Biochemist: The target is an ArsR family transcriptional regulator from Pseudomonadota: MSTATTSPSDPISPSETESAPKDLAEQMKQASMQASQLLKSLSHPDRLLLLCQLTQGEYCVSELESLVGVGQPSLSQQLGILRKDELVSTRREGKQIYYSIASDDALAVLDLLYQRFCAKTDG

The starting antibody Fv, numbered sequentially along each chain, is: VH: EVQLVESGGGLVQPGGSLRLSCAASGFTFDNGPMSWVRQAPGKGLEWVSVIHNDVFILYADSVKGRFTISRHNSKNTLYLQMNSLRAEDTAVYYCARHGFSYDVWGQGTTVTVSS VL: DIVMTQSPSFLSASVGDRVTITCRASQGEIRHHLAWYQQKPGKAPKLLIYAASFRASGVPSRFSGSGSGTEFTLTISSLQPEDFATYYCQQGGRRPPYTFGQGTKLEIK

Structural biologist: All structures and binding changes here are computational predictions, not observations.

Biochemist: The first trial is heavy-chain p.Phe27Tyr, in CDR-H1, where the phenylalanine grazes target Thr121 and Asp122. What happens?

Structural biologist: It is predicted to be neutral. Tyrosine only brushes Thr121, so its hydroxyl probably has little to offer at this fringe. The starting sequence remains the working design.

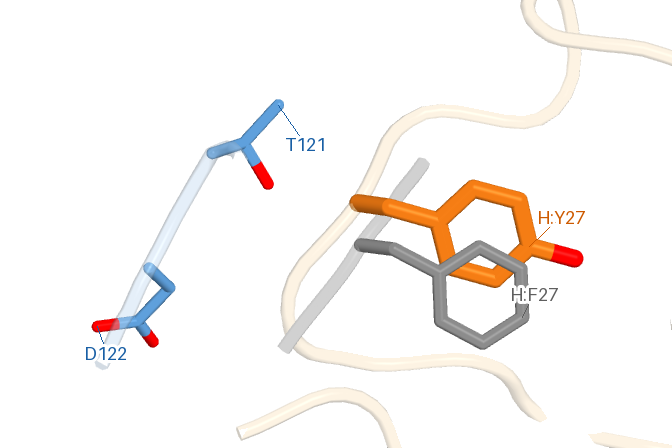
Heavy-chain p.Phe27Tyr near target Thr121 and Asp122, with the old side chain gray, the new one orange and target residues blue. Each close-up shows one of several predicted models, with close polar atoms joined by dashes; the text goes by what most predictions agree on, which may be fewer bonds.

Biochemist: What about light-chain p.Arg31Thr with p.His32Tyr, in CDR-L1? Arg31 has no stable partner, while His32 hydrogen-bonds to target Asp104 and the Ile101 backbone and rests against Ile101, Ala102 and Leu107.

Structural biologist: Predicted binding is essentially unchanged, and neither mutation is kept. Thr31 also finds no partner. Tyr32 loses the backbone bond but retains the one to Asp104 and lies along target Ile101 to Asp104, so another polar ring seems tolerable.

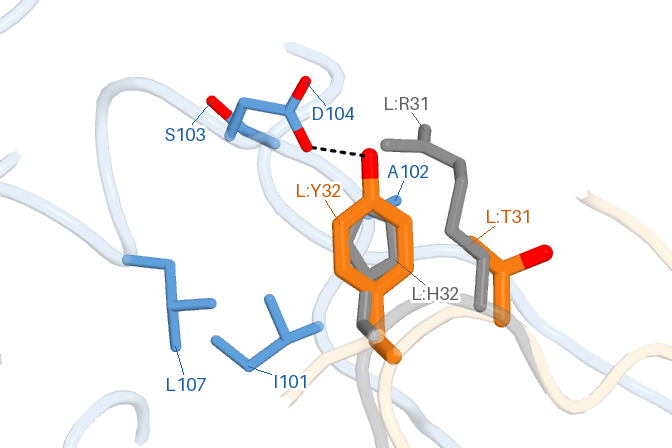
Light-chain p.Arg31Thr and p.His32Tyr with target Ile101 to Asp104 and Leu107.

Biochemist: Next come light-chain p.Arg94Ser and p.Arg95Glu, in CDR-L3. Arg94 lies against the like-charged target Arg91. Arg95 forms a salt bridge with target Glu63, bonds to the Glu58 backbone and contacts Tyr98.

Structural biologist: The pair is predicted to be strongly deleterious, with no reliable placement on the target. Glutamate would plausibly turn attraction to Glu63 into repulsion, though the serine may contribute too.

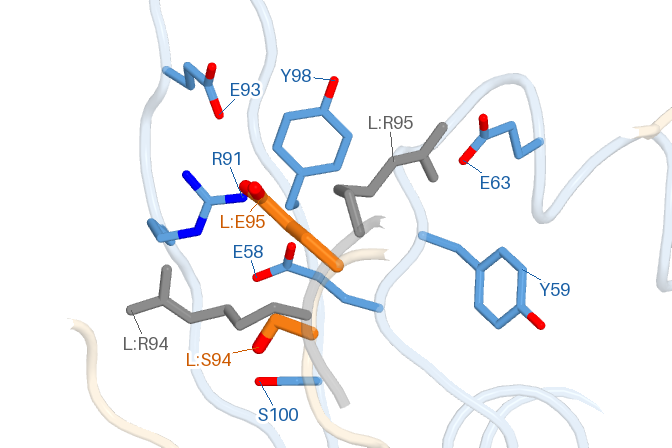
Light-chain p.Arg94Ser and p.Arg95Glu, overlaid on the earlier pose, near target Glu58, Glu63, Arg91 and Tyr98.

Biochemist: In the same loop, light-chain p.Gly92Pro replaces a glycine that skims target Gln56 and Gly57.

Structural biologist: The predicted effect is negative, and the binding geometry becomes uncertain. Proline restricts the backbone and may distort the loop, but there are no dependable contacts to confirm that.

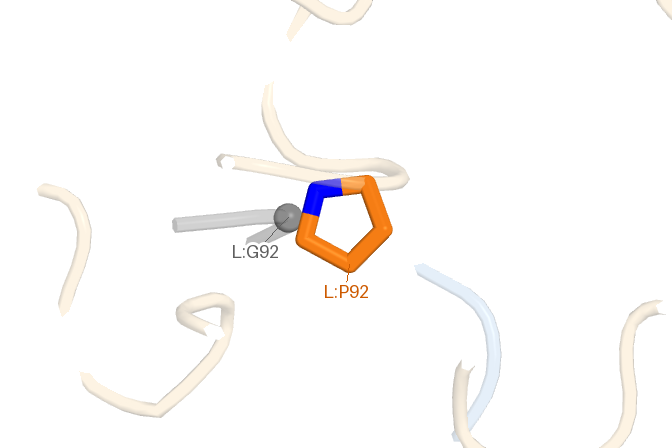
Light-chain p.Gly92Pro, with no target residue near enough to draw.

Biochemist: And light-chain p.Phe54Ser? That CDR-L2 ring sits on target Leu107 and Ala108.

Structural biologist: The variant is predicted to bind worse. Serine makes no lasting contact, presumably because it is too small and polar to cover this hydrophobic stretch of helix. Phe54 stays.

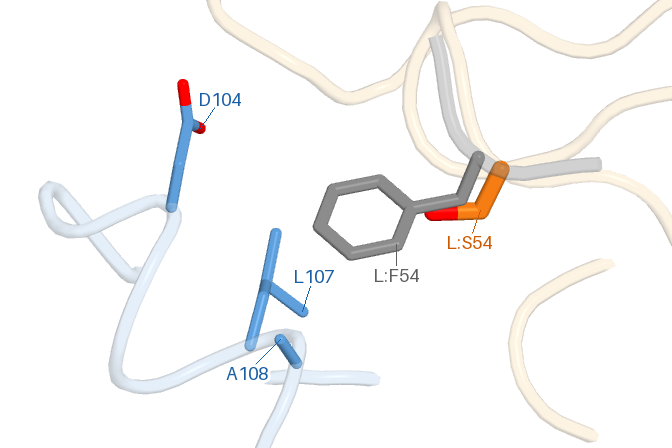
Light-chain p.Phe54Ser beside target Asp104, Leu107 and Ala108.

Biochemist: In CDR-H2 we have heavy-chain p.His52Ile with p.Asn53Ser. His52 hydrogen-bonds to target Gln53 and leans on Leu67, while Asn53 just reaches target Ser66 and Leu67.

Structural biologist: Together they have a large negative predicted effect, and no clear pose emerges. Isoleucine cannot supply histidine's hydrogen bond, but this trial cannot separate the two mutations.

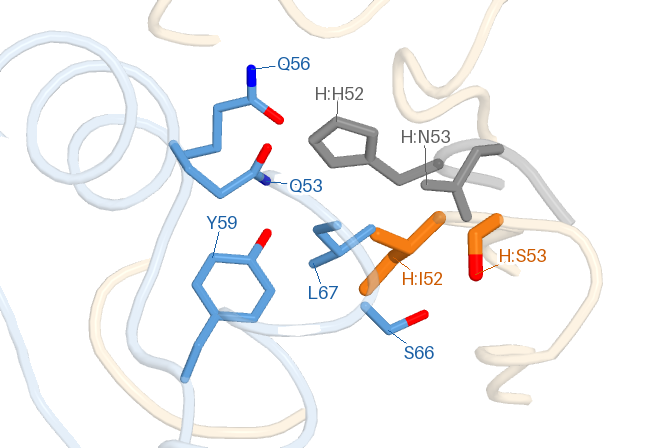
Heavy-chain p.His52Ile and p.Asn53Ser near target Gln53, Ser66 and Leu67.

Biochemist: What does heavy-chain p.His52Ile do alone, at that same contact with Gln53 and Leu67?

Structural biologist: It is predicted to be deleterious, though less so than the pair. Isoleucine only grazes target Gln53, Tyr59 and Leu67. Light-chain Arg94 gains a salt bridge to target Glu58, but heavy-chain Phe56 loses target Glu63 and light-chain His32 loses its packing against Ile101. Histidine's flat, polar ring apparently fits better, and it stays.

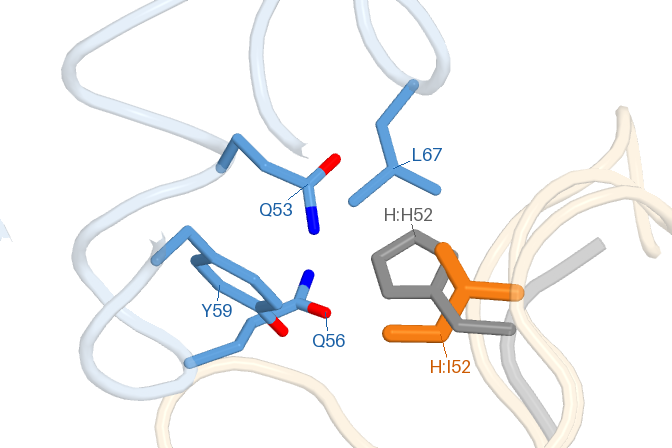
Heavy-chain p.His52Ile among target Gln53, Gln56, Tyr59 and Leu67.

Biochemist: Now take heavy-chain p.Phe100Ile with light-chain p.Gly92Gln. Phe100, in CDR-H3, lies against target Thr55, Leu107, Leu110 and Asp111, and Gly92 skims Gln56 and Gly57.

Structural biologist: This combination is predicted to be beneficial and becomes the working design. Ile100 keeps only Thr55, but Gln92 hydrogen-bonds to the target Gln56 backbone, and heavy-chain Asn53 and Val55 settle against target Leu67. The new bond or an easier fit for the smaller isoleucine could each be responsible.

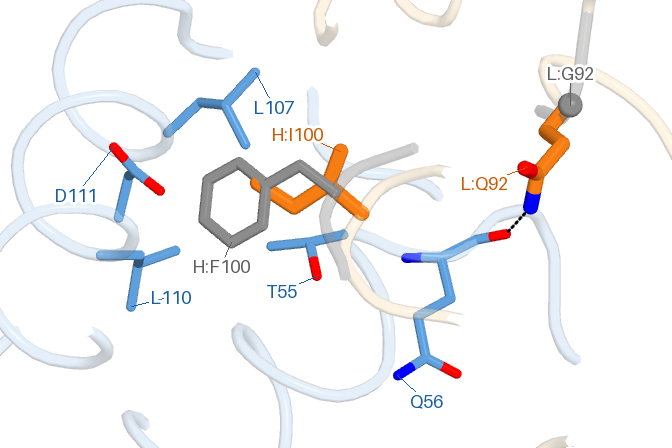
Heavy-chain p.Phe100Ile and light-chain p.Gly92Gln with target Thr55, Gln56, Leu107, Leu110 and Asp111.

Biochemist: How about heavy-chain p.His52Arg with light-chain p.Ala51Pro? His52 still engages target Gln53 and Leu67, and Ala51, in CDR-L2, touches target Leu107.

Structural biologist: Predicted binding is much worse, without a trustworthy pose. Arginine may be too long for the histidine's site, or proline may bend CDR-L2. Both are dropped.

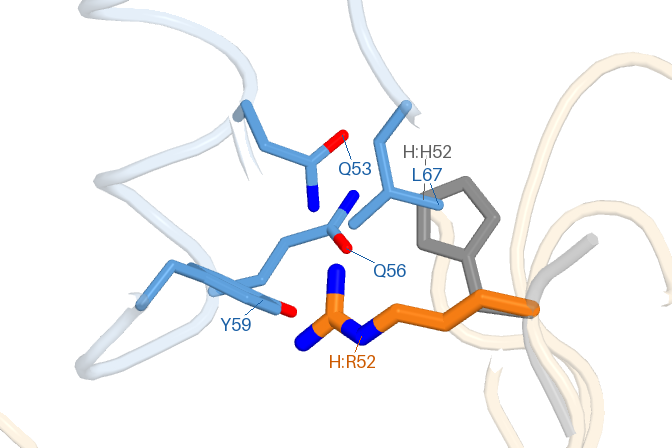
Heavy-chain p.His52Arg, overlaid on the earlier pose, near target Gln53, Gln56, Tyr59 and Leu67.

Biochemist: Then there are light-chain p.Ser53Tyr and p.Arg95Pro. Ser53 has no regular partner, while Arg95 engages target Glu58, Glu63 and Tyr98.

Structural biologist: The predicted effect is strongly negative, and the complex cannot be placed with confidence. As with the earlier glutamate, losing the salt bridge to Glu63 is a likely cause, although Arg95 is again not changed alone.

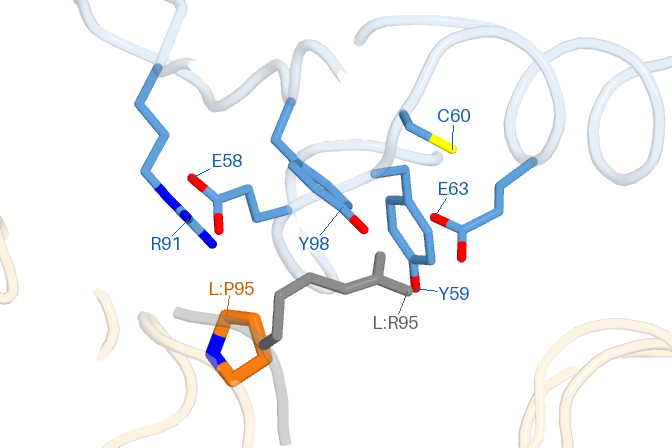
Light-chain p.Arg95Pro near target Glu58, Glu63, Arg91 and Tyr98.

Biochemist: What of heavy-chain p.Ile100Glu with light-chain p.His32Arg? Ile100 touches target Thr55, and His32 bonds to target Asp104.

Structural biologist: They are predicted to be highly deleterious, leaving the pose unresolved. Glutamate would bring negative charge near target Leu107 and Asp111, probably a poor setting for it, and arginine may not fit where a ring does.

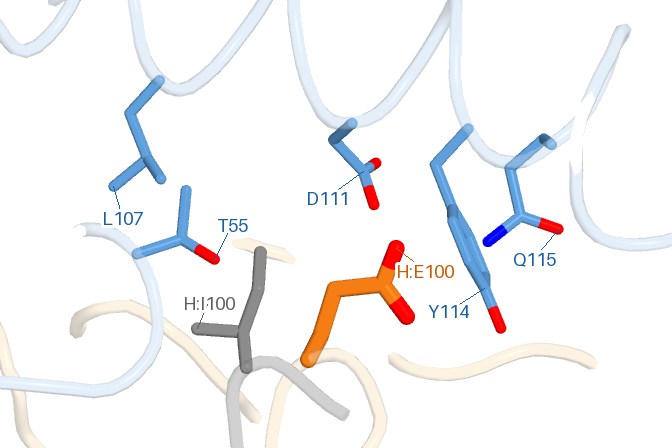
Heavy-chain p.Ile100Glu, overlaid on the earlier pose, near target Thr55, Leu107 and Asp111.

Biochemist: Light-chain p.His33Tyr changes a CDR-L1 residue in slight contact with target Thr55 and Ile101. How does it fare?

Structural biologist: It is predicted to bind better and joins the working design. Tyr33 hydrogen-bonds to the backbones of target Leu54 and Ile101 and nestles against Thr55, Gln56, Gly57 and Ser100. The longer ring seems to fill space that histidine leaves open, bringing its hydroxyl within reach of exposed backbone.

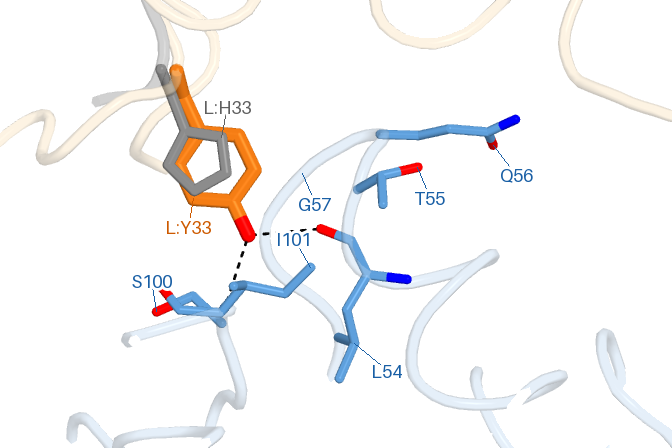
Light-chain p.His33Tyr among target Leu54 to Gly57, Ser100 and Ile101.

Biochemist: Next are heavy-chain p.Phe56His and p.Ile100Val. Phe56, in CDR-H2, covers target Tyr59, Glu63 and Leu67, and Ile100 rests on Thr55.

Structural biologist: This variant is predicted to bind far worse. His56 retains only Glu63, Val100 merely brushes target Thr55 and Tyr114, and light-chain Arg95 loses its bond to the Glu58 backbone. Both mutations reduce hydrophobic surface, which probably outweighs some new packing elsewhere.

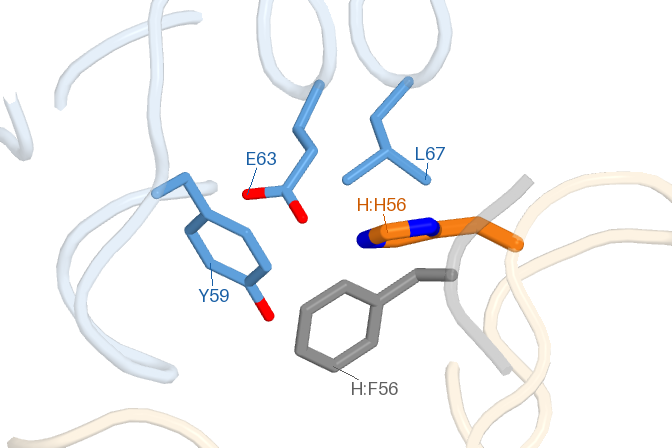
Heavy-chain p.Phe56His beside target Tyr59, Glu63 and Leu67.

Biochemist: And heavy-chain p.Ile100Val with light-chain p.Gln92Leu? These residues currently touch target Thr55 and bond to the Gln56 backbone, respectively.

Structural biologist: The predicted effect is negative, so neither is kept. Valine hardly reaches Thr55, and leucine only skims Gln56 and Gly57, lacking an amide to bond with. Heavy-chain His98 picks up a bond to the Gln56 backbone, apparently without compensating.

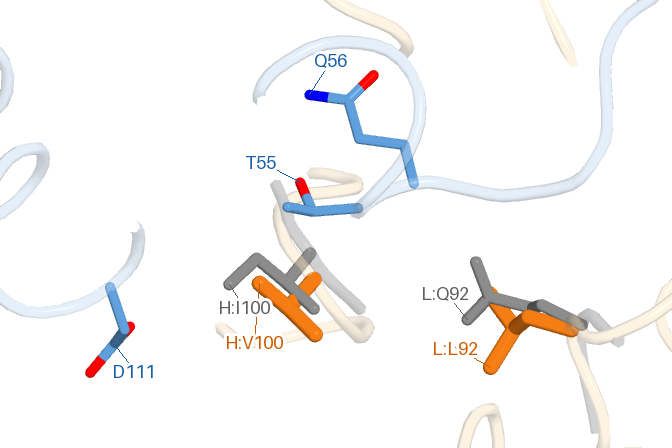
Light-chain p.Gln92Leu and heavy-chain p.Ile100Val near target Thr55, Gln56 and Asp111.

Biochemist: What happens with heavy-chain p.Pro33Tyr, where the CDR-H1 proline sits against target Gln56?

Structural biologist: It is predicted to be strongly deleterious. Tyrosine keeps that contact and adds a hydrogen bond to target Tyr59, so the contacts do not explain the result. Proline may help shape the loop, and it stays.

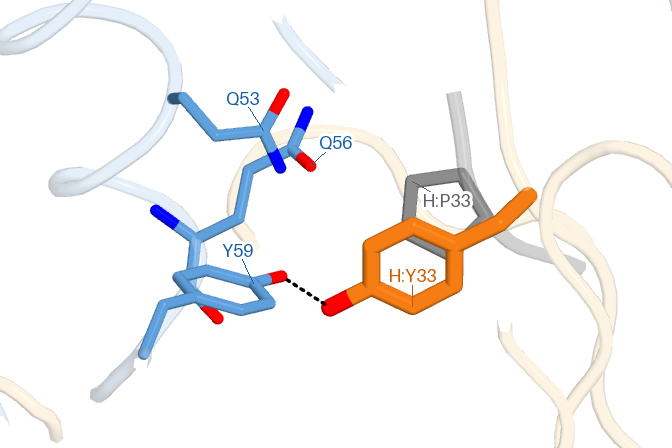
Heavy-chain p.Pro33Tyr near target Gln53, Gln56 and Tyr59.

Biochemist: Consider heavy-chain p.His98Arg with light-chain p.Ile30Asn. His98, in CDR-H3, contacts target Gln56, while Ile30, in CDR-L1, has no consistent partner.

Structural biologist: The predicted effect is positive, and both enter the working design. Arg98 bonds to Gln56 through its own backbone, and Asn30 bonds to the target Ile101 backbone. The pose shifts: heavy-chain His52 bonds to target Tyr59 and heavy-chain Ile100 reaches Leu110 and Asp111, while a few light-chain contacts are lost. The gain may come from this reseating, and neither mutation can be credited alone.

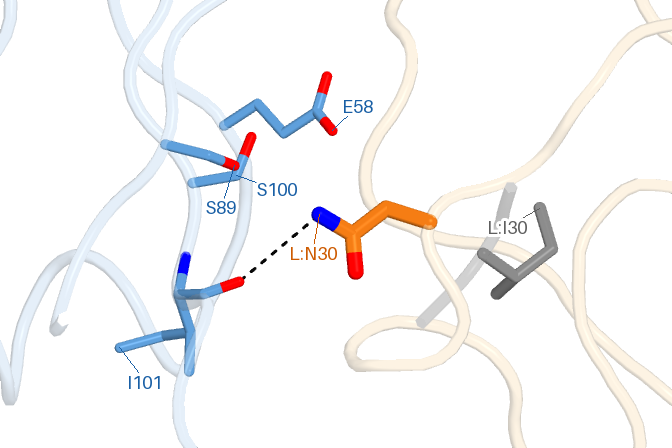
Light-chain p.Ile30Asn near target Glu58, Ser89, Ser100 and Ile101.

Biochemist: What about heavy-chain p.Phe56Ile with p.Gly99Asp? Phe56 spans target Tyr59, Glu63 and Leu67, and Gly99 grazes Gln56.

Structural biologist: The pair is predicted to bind worse and is not kept. Ile56 holds Tyr59 and Glu63 but loses Leu67. Asp99 bonds to and lies against target Tyr114, which heavy-chain Tyr102 no longer contacts. Either the lost ring or that exchange could explain it.

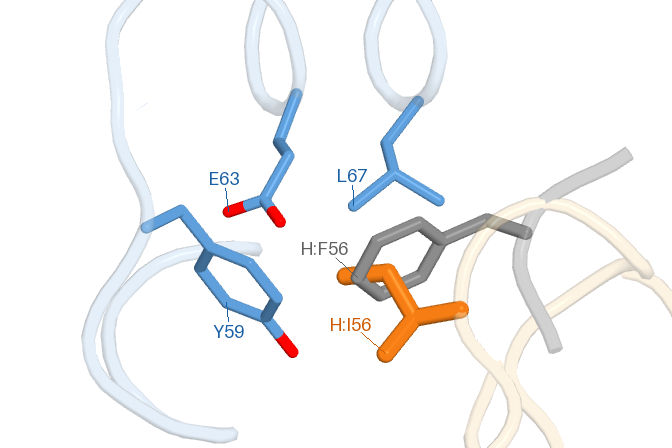
Heavy-chain p.Phe56Ile beside target Tyr59, Glu63 and Leu67.

Biochemist: Which design is best overall?

Structural biologist: The one with heavy-chain p.His98Arg and p.Phe100Ile and light-chain p.Ile30Asn, p.His33Tyr and p.Gly92Gln. It is predicted to bind far better than the start, with a confidently modelled interface. Its sequence is: VH: EVQLVESGGGLVQPGGSLRLSCAASGFTFDNGPMSWVRQAPGKGLEWVSVIHNDVFILYADSVKGRFTISRHNSKNTLYLQMNSLRAEDTAVYYCARRGISYDVWGQGTTVTVSS VL: DIVMTQSPSFLSASVGDRVTITCRASQGENRHYLAWYQQKPGKAPKLLIYAASFRASGVPSRFSGSGSGTEFTLTISSLQPEDFATYYCQQQGRRPPYTFGQGTKLEIK

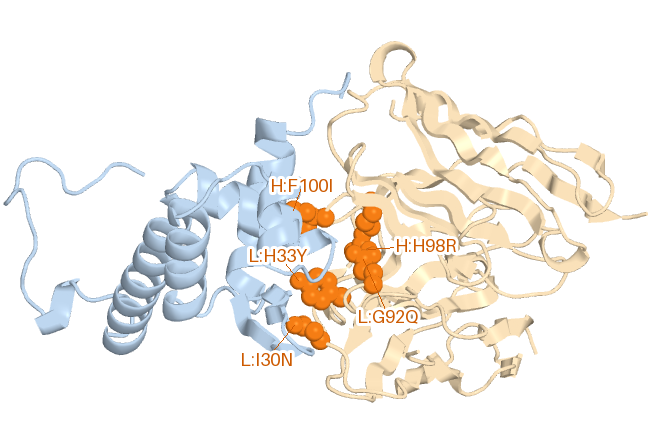
The final complex, with the target pale blue, the binder pale orange and side chains that differ from the start as orange spheres.

Biochemist: So what does this target want from a binder?

Structural biologist: The predictions favor polar side chains that reach its exposed backbone around Leu54 to Glu58 and at Ile101. Light-chain Tyr33 has the clearest support, joined by light-chain Asn30 and Gln92 and a polar ring at light-chain 32, which also bonds to target Asp104.

They also favor hydrophobic cover: light-chain Phe54 over target Leu107 and Ala108, heavy-chain Phe56 over Tyr59 and Leu67, and heavy-chain Ile100 between Thr55 and the helix carrying Leu110. Heavy-chain His52 and Pro33 are worth preserving, as is the positive charge of light-chain Arg95 opposite target Glu63.

The predictions disfavor smaller or more polar residues at those hydrophobic sites, acids at heavy-chain 100 or light-chain 95, new prolines in the light-chain loops, and tyrosine at heavy-chain 33. Much of this rests on paired mutations, so the firmest lessons come from those made singly.